The target is a polymerase nucleotidyl transferase domain-containing protein from Bacteroidales, possibly a single domain of it: MDIHELARQNQQSAWKVLEDTCIIEAWERIGATVHLVGSLRTGLLAKSRDIDIHIYTDRLDVGESFSVIRELAERLPLQEIQYRNLIHTEEECMEWHALYKDREQNTWKFDMIHIRKGSRYDGVVEKVTAAIAERLTPEIRKTILQIKFDVPDGVTIPGIEIYHAVFTGGVRTYKELEEWRKTNQLADSLGWLP

The starting binder is a 119-residue nanobody: EVQLLESGGGLVQPGGSLRLSCAASGRVSRIYFMAWFRQAPGKERELVSEIMPFGVKMYADSVKGRFTISRDNSKNTLYLQMNSLKPEDTAVYYCNASVFDEDDGNDYWGQGTLVTVSS

Numbering is sequential along each chain, without an antibody scheme. One side of the site is a helical face bearing the target's Arg8, Gln12, Trp15, Lys16 and Glu19, met by the binder's CDR1, Pro53 and Phe100. Nearby, the binder's Phe54 reaches target Arg41, Met58 and the framework cover target Pro138, and Glu50 pairs with target Arg8 and Arg141.

All structures and outcomes here are a model's predictions, plausible but never measured.

## Round 1: position 100

Q: What does F100L do in CDR3?

A: Predicted binding is essentially unchanged. Phenylalanine lies against the target's Gln12 and Lys16, while leucine keeps only Lys16. The aromatic ring seems dispensable, but the parent sequence stays as it is.

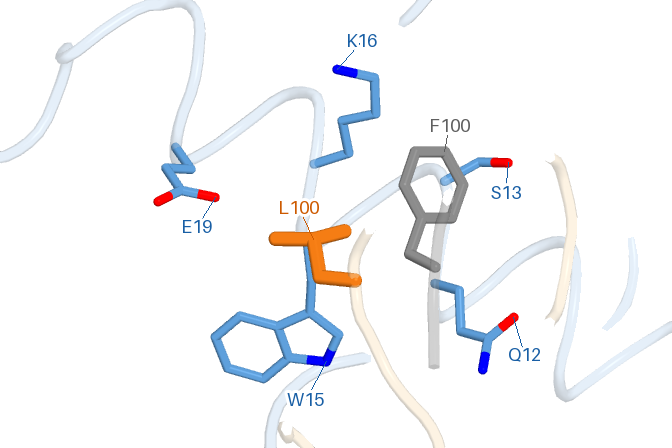
F100L beside target Gln12 and Lys16, with the old side chain gray, the new one orange and target residues blue. In every panel, a dashed line is a polar contact in that particular model; only those that persist from model to model count as bonds in the text.

## Round 2: position 56

Q: How does V56T fare in CDR2?

A: It outperforms in silico and becomes the parent sequence. Valine only grazes the target's Arg41 and Ala133. Threonine is similar in size but carries a hydroxyl, and it hydrogen bonds to Arg41, including its backbone. Supplying that polar partner probably explains the gain.

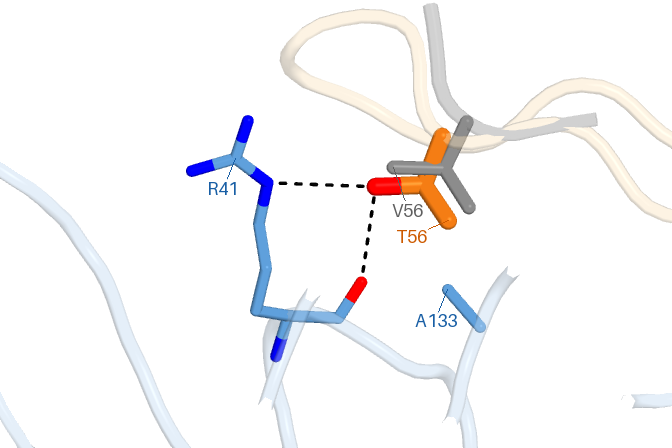
V56T with target Arg41 and Ala133.

## Round 3: positions 32, 54 and 59

Q: What follows from Y32E, F54Y and Y59L together?

A: Predicted binding is greatly reduced. In CDR1, Tyr32 rests on the target's Trp15 and Lys16 and hydrogen bonds to Glu19, whereas glutamate scarcely reaches the surface. In CDR2, Tyr54 loses target Ile24, and position 59 remains peripheral. Losing Tyr32 is a plausible cause, though it is not isolated.

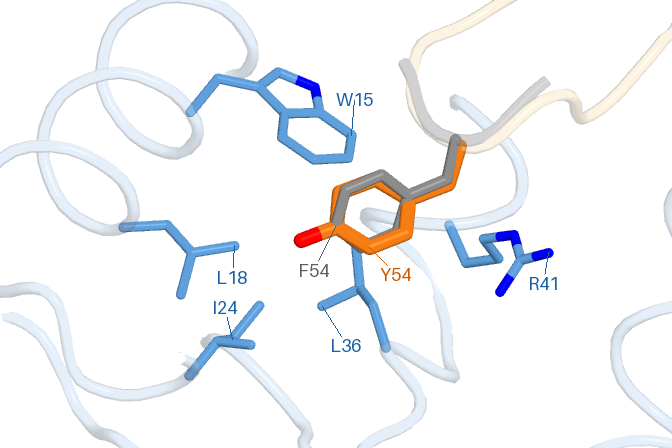
F54Y among target Trp15, Leu18, Ile24, Leu36 and Arg41.

## Round 4: positions 54, 98 and 100

Q: And the combination F54S, S98G and F100R?

A: Predicted binding is improved, and all three enter the parent sequence. Ser54 gives up the target's Ile24 and Leu36, keeps Trp15 and hydrogen bonds to the Arg41 backbone. Arg100 lies along target Gln12 and Lys16, hydrogen bonds to Ser13 and forms a salt bridge with target Glu104.

Gly98 loses serine's hydrogen bond to target Arg8, but the binder's Asn96 and Asp107 now engage that arginine. Polar pairing may outweigh the lost packing, although no single substitution can take the credit.

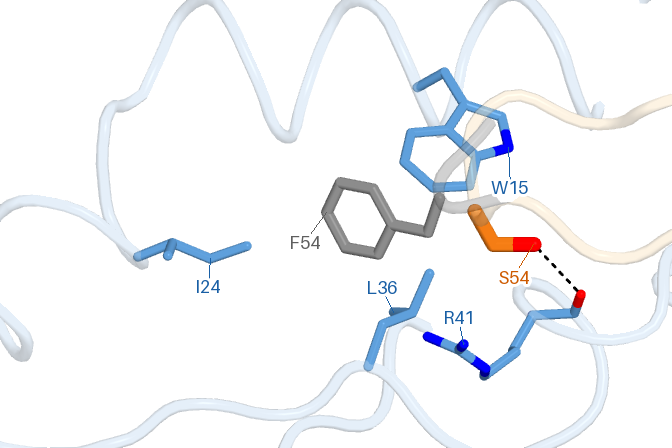
F54S with target Trp15, Ile24, Leu36 and Arg41.

## Round 5: position 32

Q: What happens with Y32F, which removes a hydroxyl?

A: The variant underperforms in silico. Phenylalanine still touches the target's Gln12 and Trp15, but loses the hydrogen bond to Glu19 and the packing on Lys16 and Glu19. The hydroxyl appears to hold the ring in place along the helix.

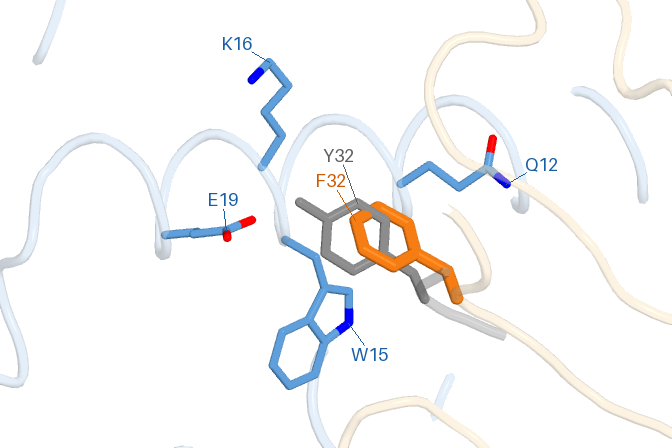
Y32F facing target Gln12, Trp15, Lys16 and Glu19.

## Round 6: positions 32, 33 and 57

Q: Where do Y32H, F33Y and K57T lead?

A: To a large drop in predicted binding. The model cannot place the binder reliably, so the new contacts are unknown. In the parent sequence, Tyr32 and Phe33 cover the target helix from Gln11 to Glu19, while Lys57 only brushes target Ala133, making the CDR1 changes the likelier cause.

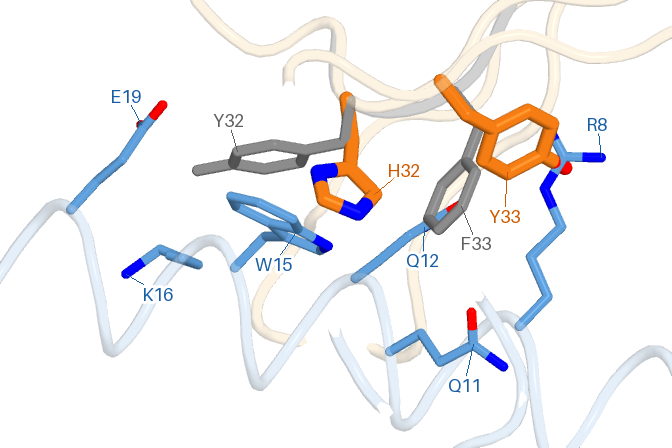
Y32H and F33Y overlaid on the earlier pose, near target Arg8, Gln12, Trp15 and Glu19.

## Round 7: position 107

Q: What is the effect of D107Y in CDR3?

A: It underperforms badly in silico. Aspartate forms a salt bridge with the target's Arg8; tyrosine finds no stable partner, and the binder shifts position. That charge pair probably helps anchor it.

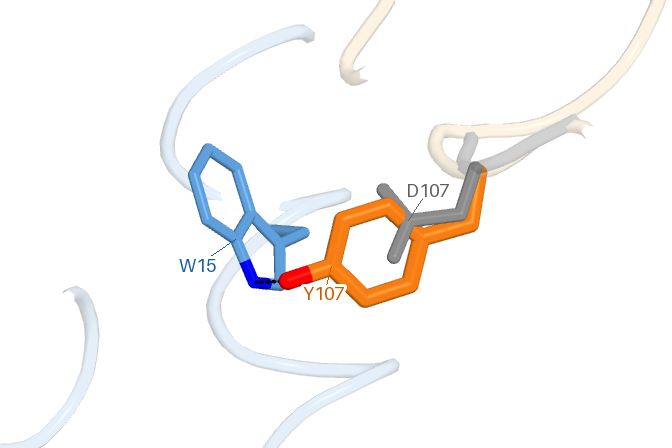
D107Y and target Trp15, with the old binder overlaid on the new pose.

## Round 8: positions 33, 54 and 107

Q: What comes of F33A, S54E and D107R?

A: Predicted binding falls steeply, and no dependable pose emerges. The substitutions remove a ring from the target's Gln11 and Gln12, enlarge the serine beside Trp15 and Arg41, and replace Arg8's acidic partner with a like charge. Any of these could contribute.

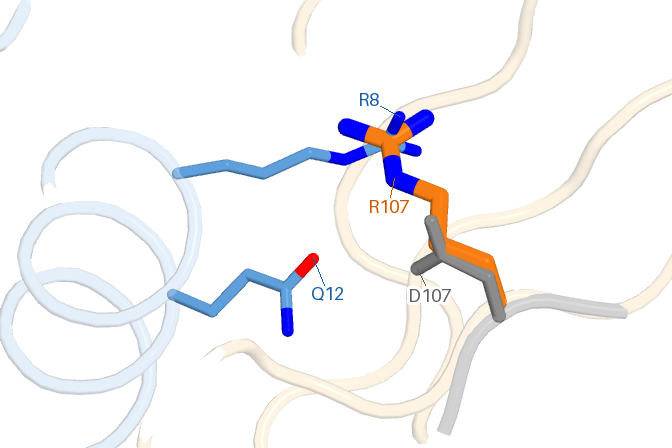
D107R overlaid on the earlier pose, beside target Arg8 and Gln12.

## Round 9: position 105

Q: How does CDR3 respond to G105L?

A: The design outperforms in silico and is the new parent sequence. Glycine makes no lasting contact, whereas leucine settles against the target's Gln12 and Lys16, whose side chains offer nonpolar stems despite their polar tips.

The binder's Arg100 now pairs with target Glu19 and Asp20, and Tyr32 gains a hydrogen bond to the Lys16 backbone, though Thr56 loses its bond to target Arg41. The benefit may combine added packing with better-placed neighbours.

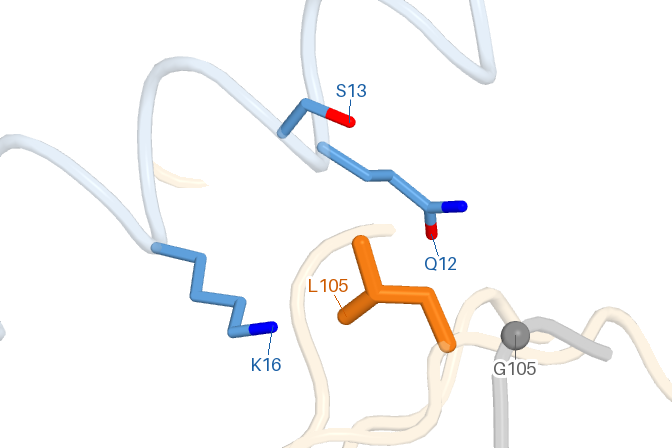
G105L against target Gln12, Ser13 and Lys16.

## Round 10: position 107

Q: With Leu105 present, what does D107Y do?

A: Again, predicted binding is sharply reduced. Here Asp107 both pairs with the target's Arg8 and hydrogen bonds to Gln12, and with tyrosine the model finds no convincing arrangement. Leucine's extra packing apparently cannot compensate.

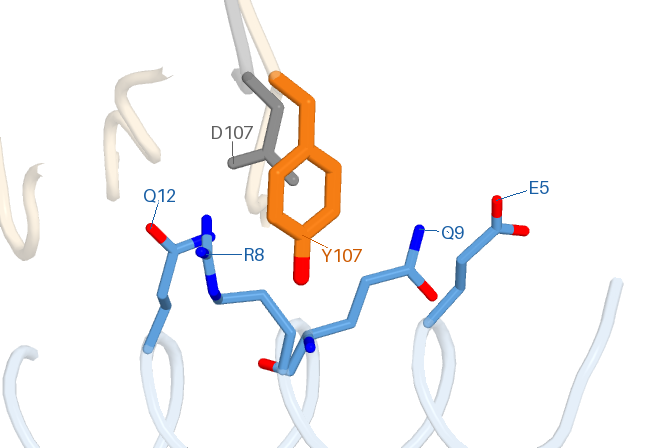
D107Y overlaid on the earlier pose, near target Glu5, Arg8, Gln9 and Gln12.

## Round 11: positions 100, 105 and 107

Q: Suppose R100E and L105T accompany D107Y?

A: This variant does far worse in silico. Glu100 pairs with the target's Lys16 instead of Glu19 and Asp20, and Thr105 keeps only Gln12. Tyr107 touches target Glu5 and Arg8 and hydrogen bonds to the helix backbone, but the Arg8 salt bridge is gone, as is Tyr32's bond to target Glu19. New contacts need not repay those they displace.

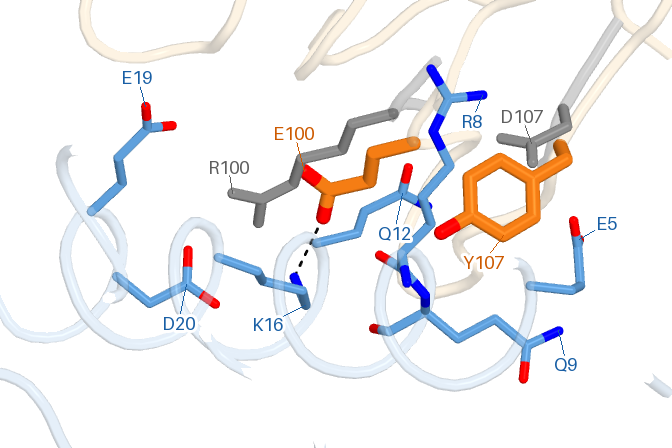
D107Y and R100E along target Arg8, Gln9, Lys16, Glu19 and Asp20.

## Round 12: position 54

Q: What difference does S54N make?

A: Predicted binding is about the same, and serine is retained. Asparagine keeps the target's Trp15 but loses Arg41, which the binder's Thr56 picks up with a hydrogen bond. The exchange may roughly balance.

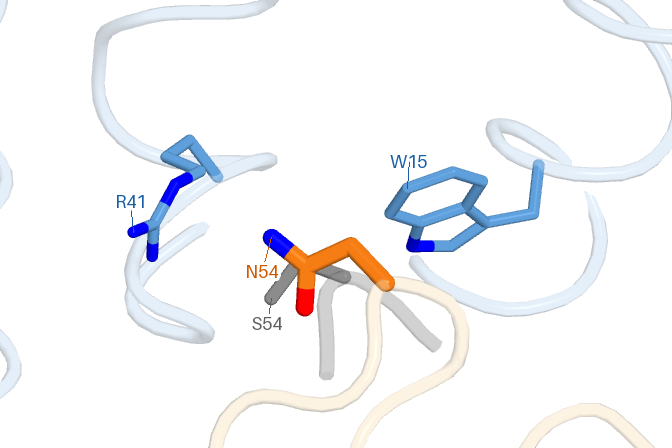
S54N with target Trp15 and Arg41.

## Round 13: positions 32, 58 and 103

Q: How do Y32F, M58F and D103W perform?

A: They underperform heavily in silico, leaving the pose uncertain. Besides Tyr32's hydroxyl, they remove Met58's flexible chain from the target's Leu136–Arg141 patch, and the charge that pairs the binder's Asp103 with target Lys16 and Arg103. Only Y32F has been tried alone, so the other costs are unresolved.

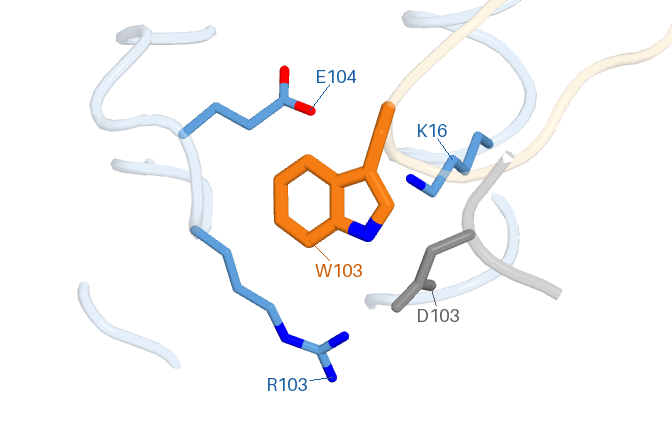
D103W overlaid on the earlier pose, near target Lys16, Arg103 and Glu104.

## Round 14: positions 98, 99 and 107

Q: What about G98L, V99P and D107E, all in CDR3?

A: Predicted binding is much reduced, with no trustworthy pose. Gly98 and Val99 only skim the target near Gln12, but added bulk and proline could reshape the loop. Glutamate keeps the charge suited to target Arg8 while lengthening its reach. These effects cannot be separated.

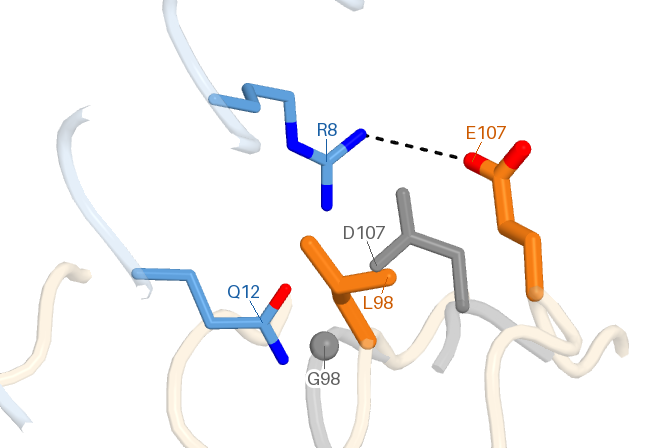
D107E and G98L near target Arg8 and Gln12.

## Round 15: position 33

Q: What results from F33R?

A: A large loss in predicted binding. Phenylalanine lies across the target's Arg8, Gln11 and Gln12. Arginine gives up that packing and puts a positive charge beside Arg8, while the binder's Tyr32 loses target Trp15. Repulsion probably compounds the missing ring.

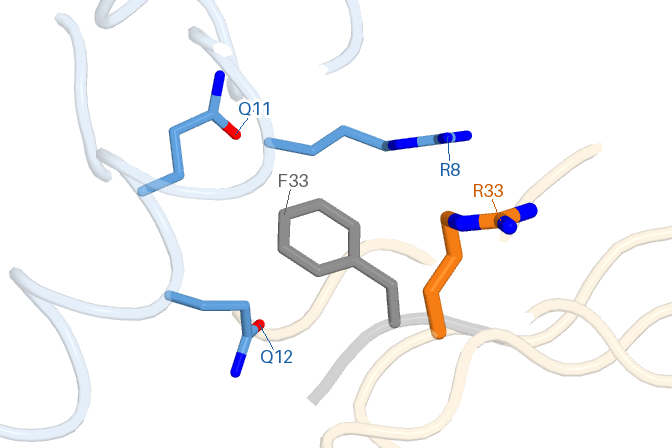
F33R with target Arg8, Gln11 and Gln12.

## Round 16: positions 33, 58 and 100

Q: Where do F33A, M58I and R100M leave the design?

A: Far behind the parent sequence in silico. Ile58 preserves methionine's contacts around the target's Pro138. Ala33, however, falls short of the helix, and Met100 lies on target Trp15 and Lys16 without pairing with Glu19 or Asp20. The contacts point toward positions 33 and 100, without proving either responsible.

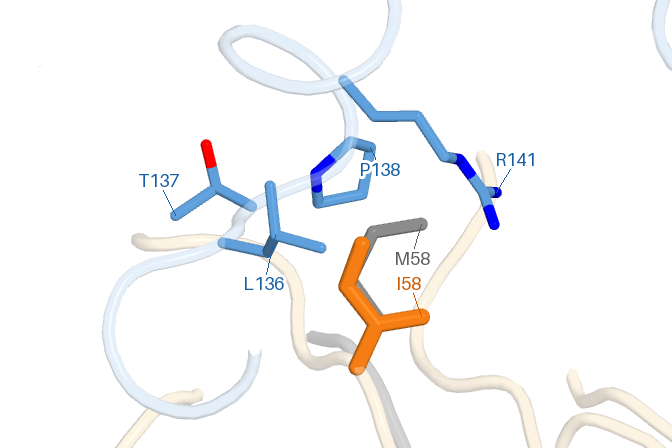
M58I against target Leu136, Thr137, Pro138 and Arg141.

## Round 17: positions 30, 59 and 105

Q: What do R30K, Y59E and L105G bring?

A: Predicted binding drops markedly. In CDR1, Arg30's salt bridge to the target's Glu19 gives way to a lysine near the like-charged Lys16. Glu59 stays marginal, and Gly105 surrenders the packing on target Gln12 and Lys16. Reversing round 9 likely accounts for part of the loss.

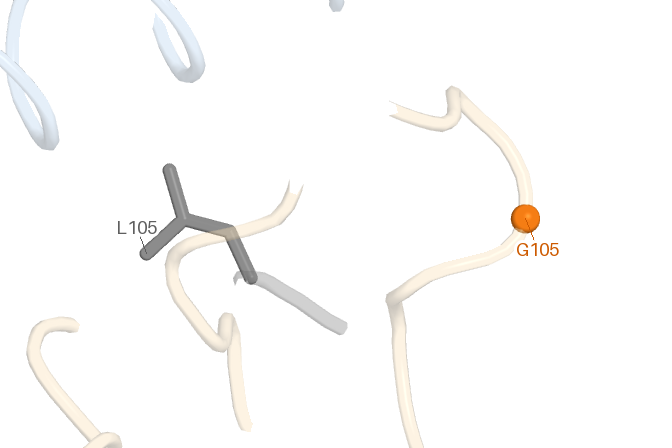
L105G with the old binder overlaid on the new pose, and no target residue near enough to draw.

## Round 18: position 33

Q: What does F33A do by itself?

A: It underperforms in silico, though less severely than F33R. Alanine loses the target's Arg8, Gln11 and Gln12, and neighbouring Tyr32 slips off target Trp15 and Lys16. The phenyl ring seems both to cover the helix and to support its neighbour.

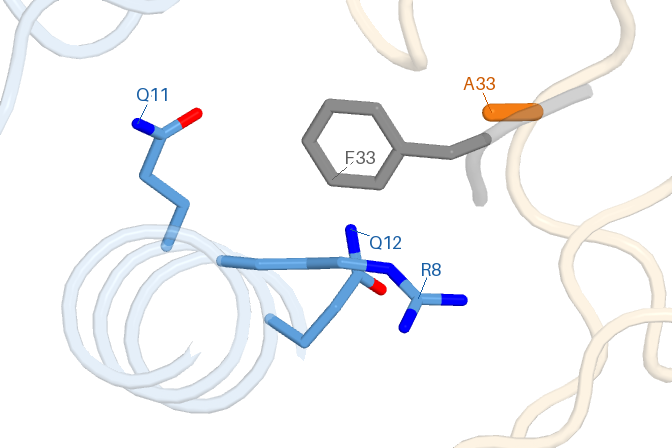
F33A near target Arg8, Gln11 and Gln12.

## What the target asks of a binder

The best design is the one from round 9, carrying F54S, V56T, S98G, F100R and G105L. It far outperforms the start in silico, and its interface is modelled with confidence: EVQLLESGGGLVQPGGSLRLSCAASGRVSRIYFMAWFRQAPGKERELVSEIMPSGTKMYADSVKGRFTISRDNSKNTLYLQMNSLKPEDTAVYYCNAGVRDEDDLNDYWGQGTLVTVSS

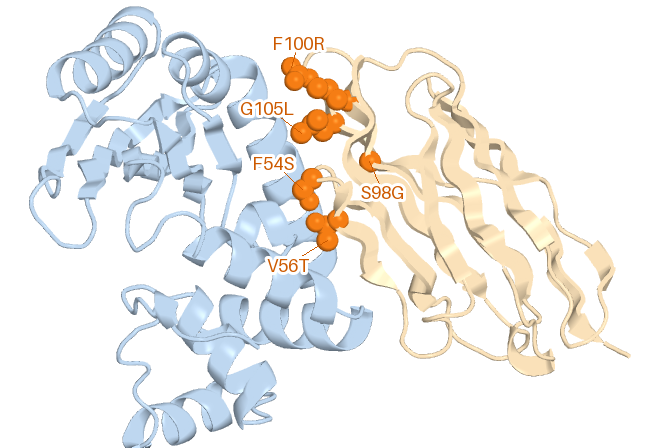
The final complex, with the target pale blue, the binder pale orange and the substituted side chains as orange spheres.

Along the target's Arg8–Asp20 helix, the predictions favor close packing bordered by complementary charges. The best-supported binder residues are Tyr32, with its hydroxyl on target Glu19; Phe33, over Arg8, Gln11 and Gln12; Leu105, against Gln12 and Lys16; and Asp107, paired with Arg8.

Less directly supported are Arg30 and Arg100 facing the helix's acidic residues, Asp103 facing target Lys16 and Arg103, and Glu50 facing target Arg8 and Arg141. Small polar side chains at binder positions 54 and 56 suit the target's Arg41 loop, while nonpolar Leu47, Met58 and Ala60 cover target Pro138.

The predictions argue against removing Tyr32's hydroxyl, stripping the ring from position 33, trading Asp107 for tyrosine, or placing a positive charge beside the target's Arg8.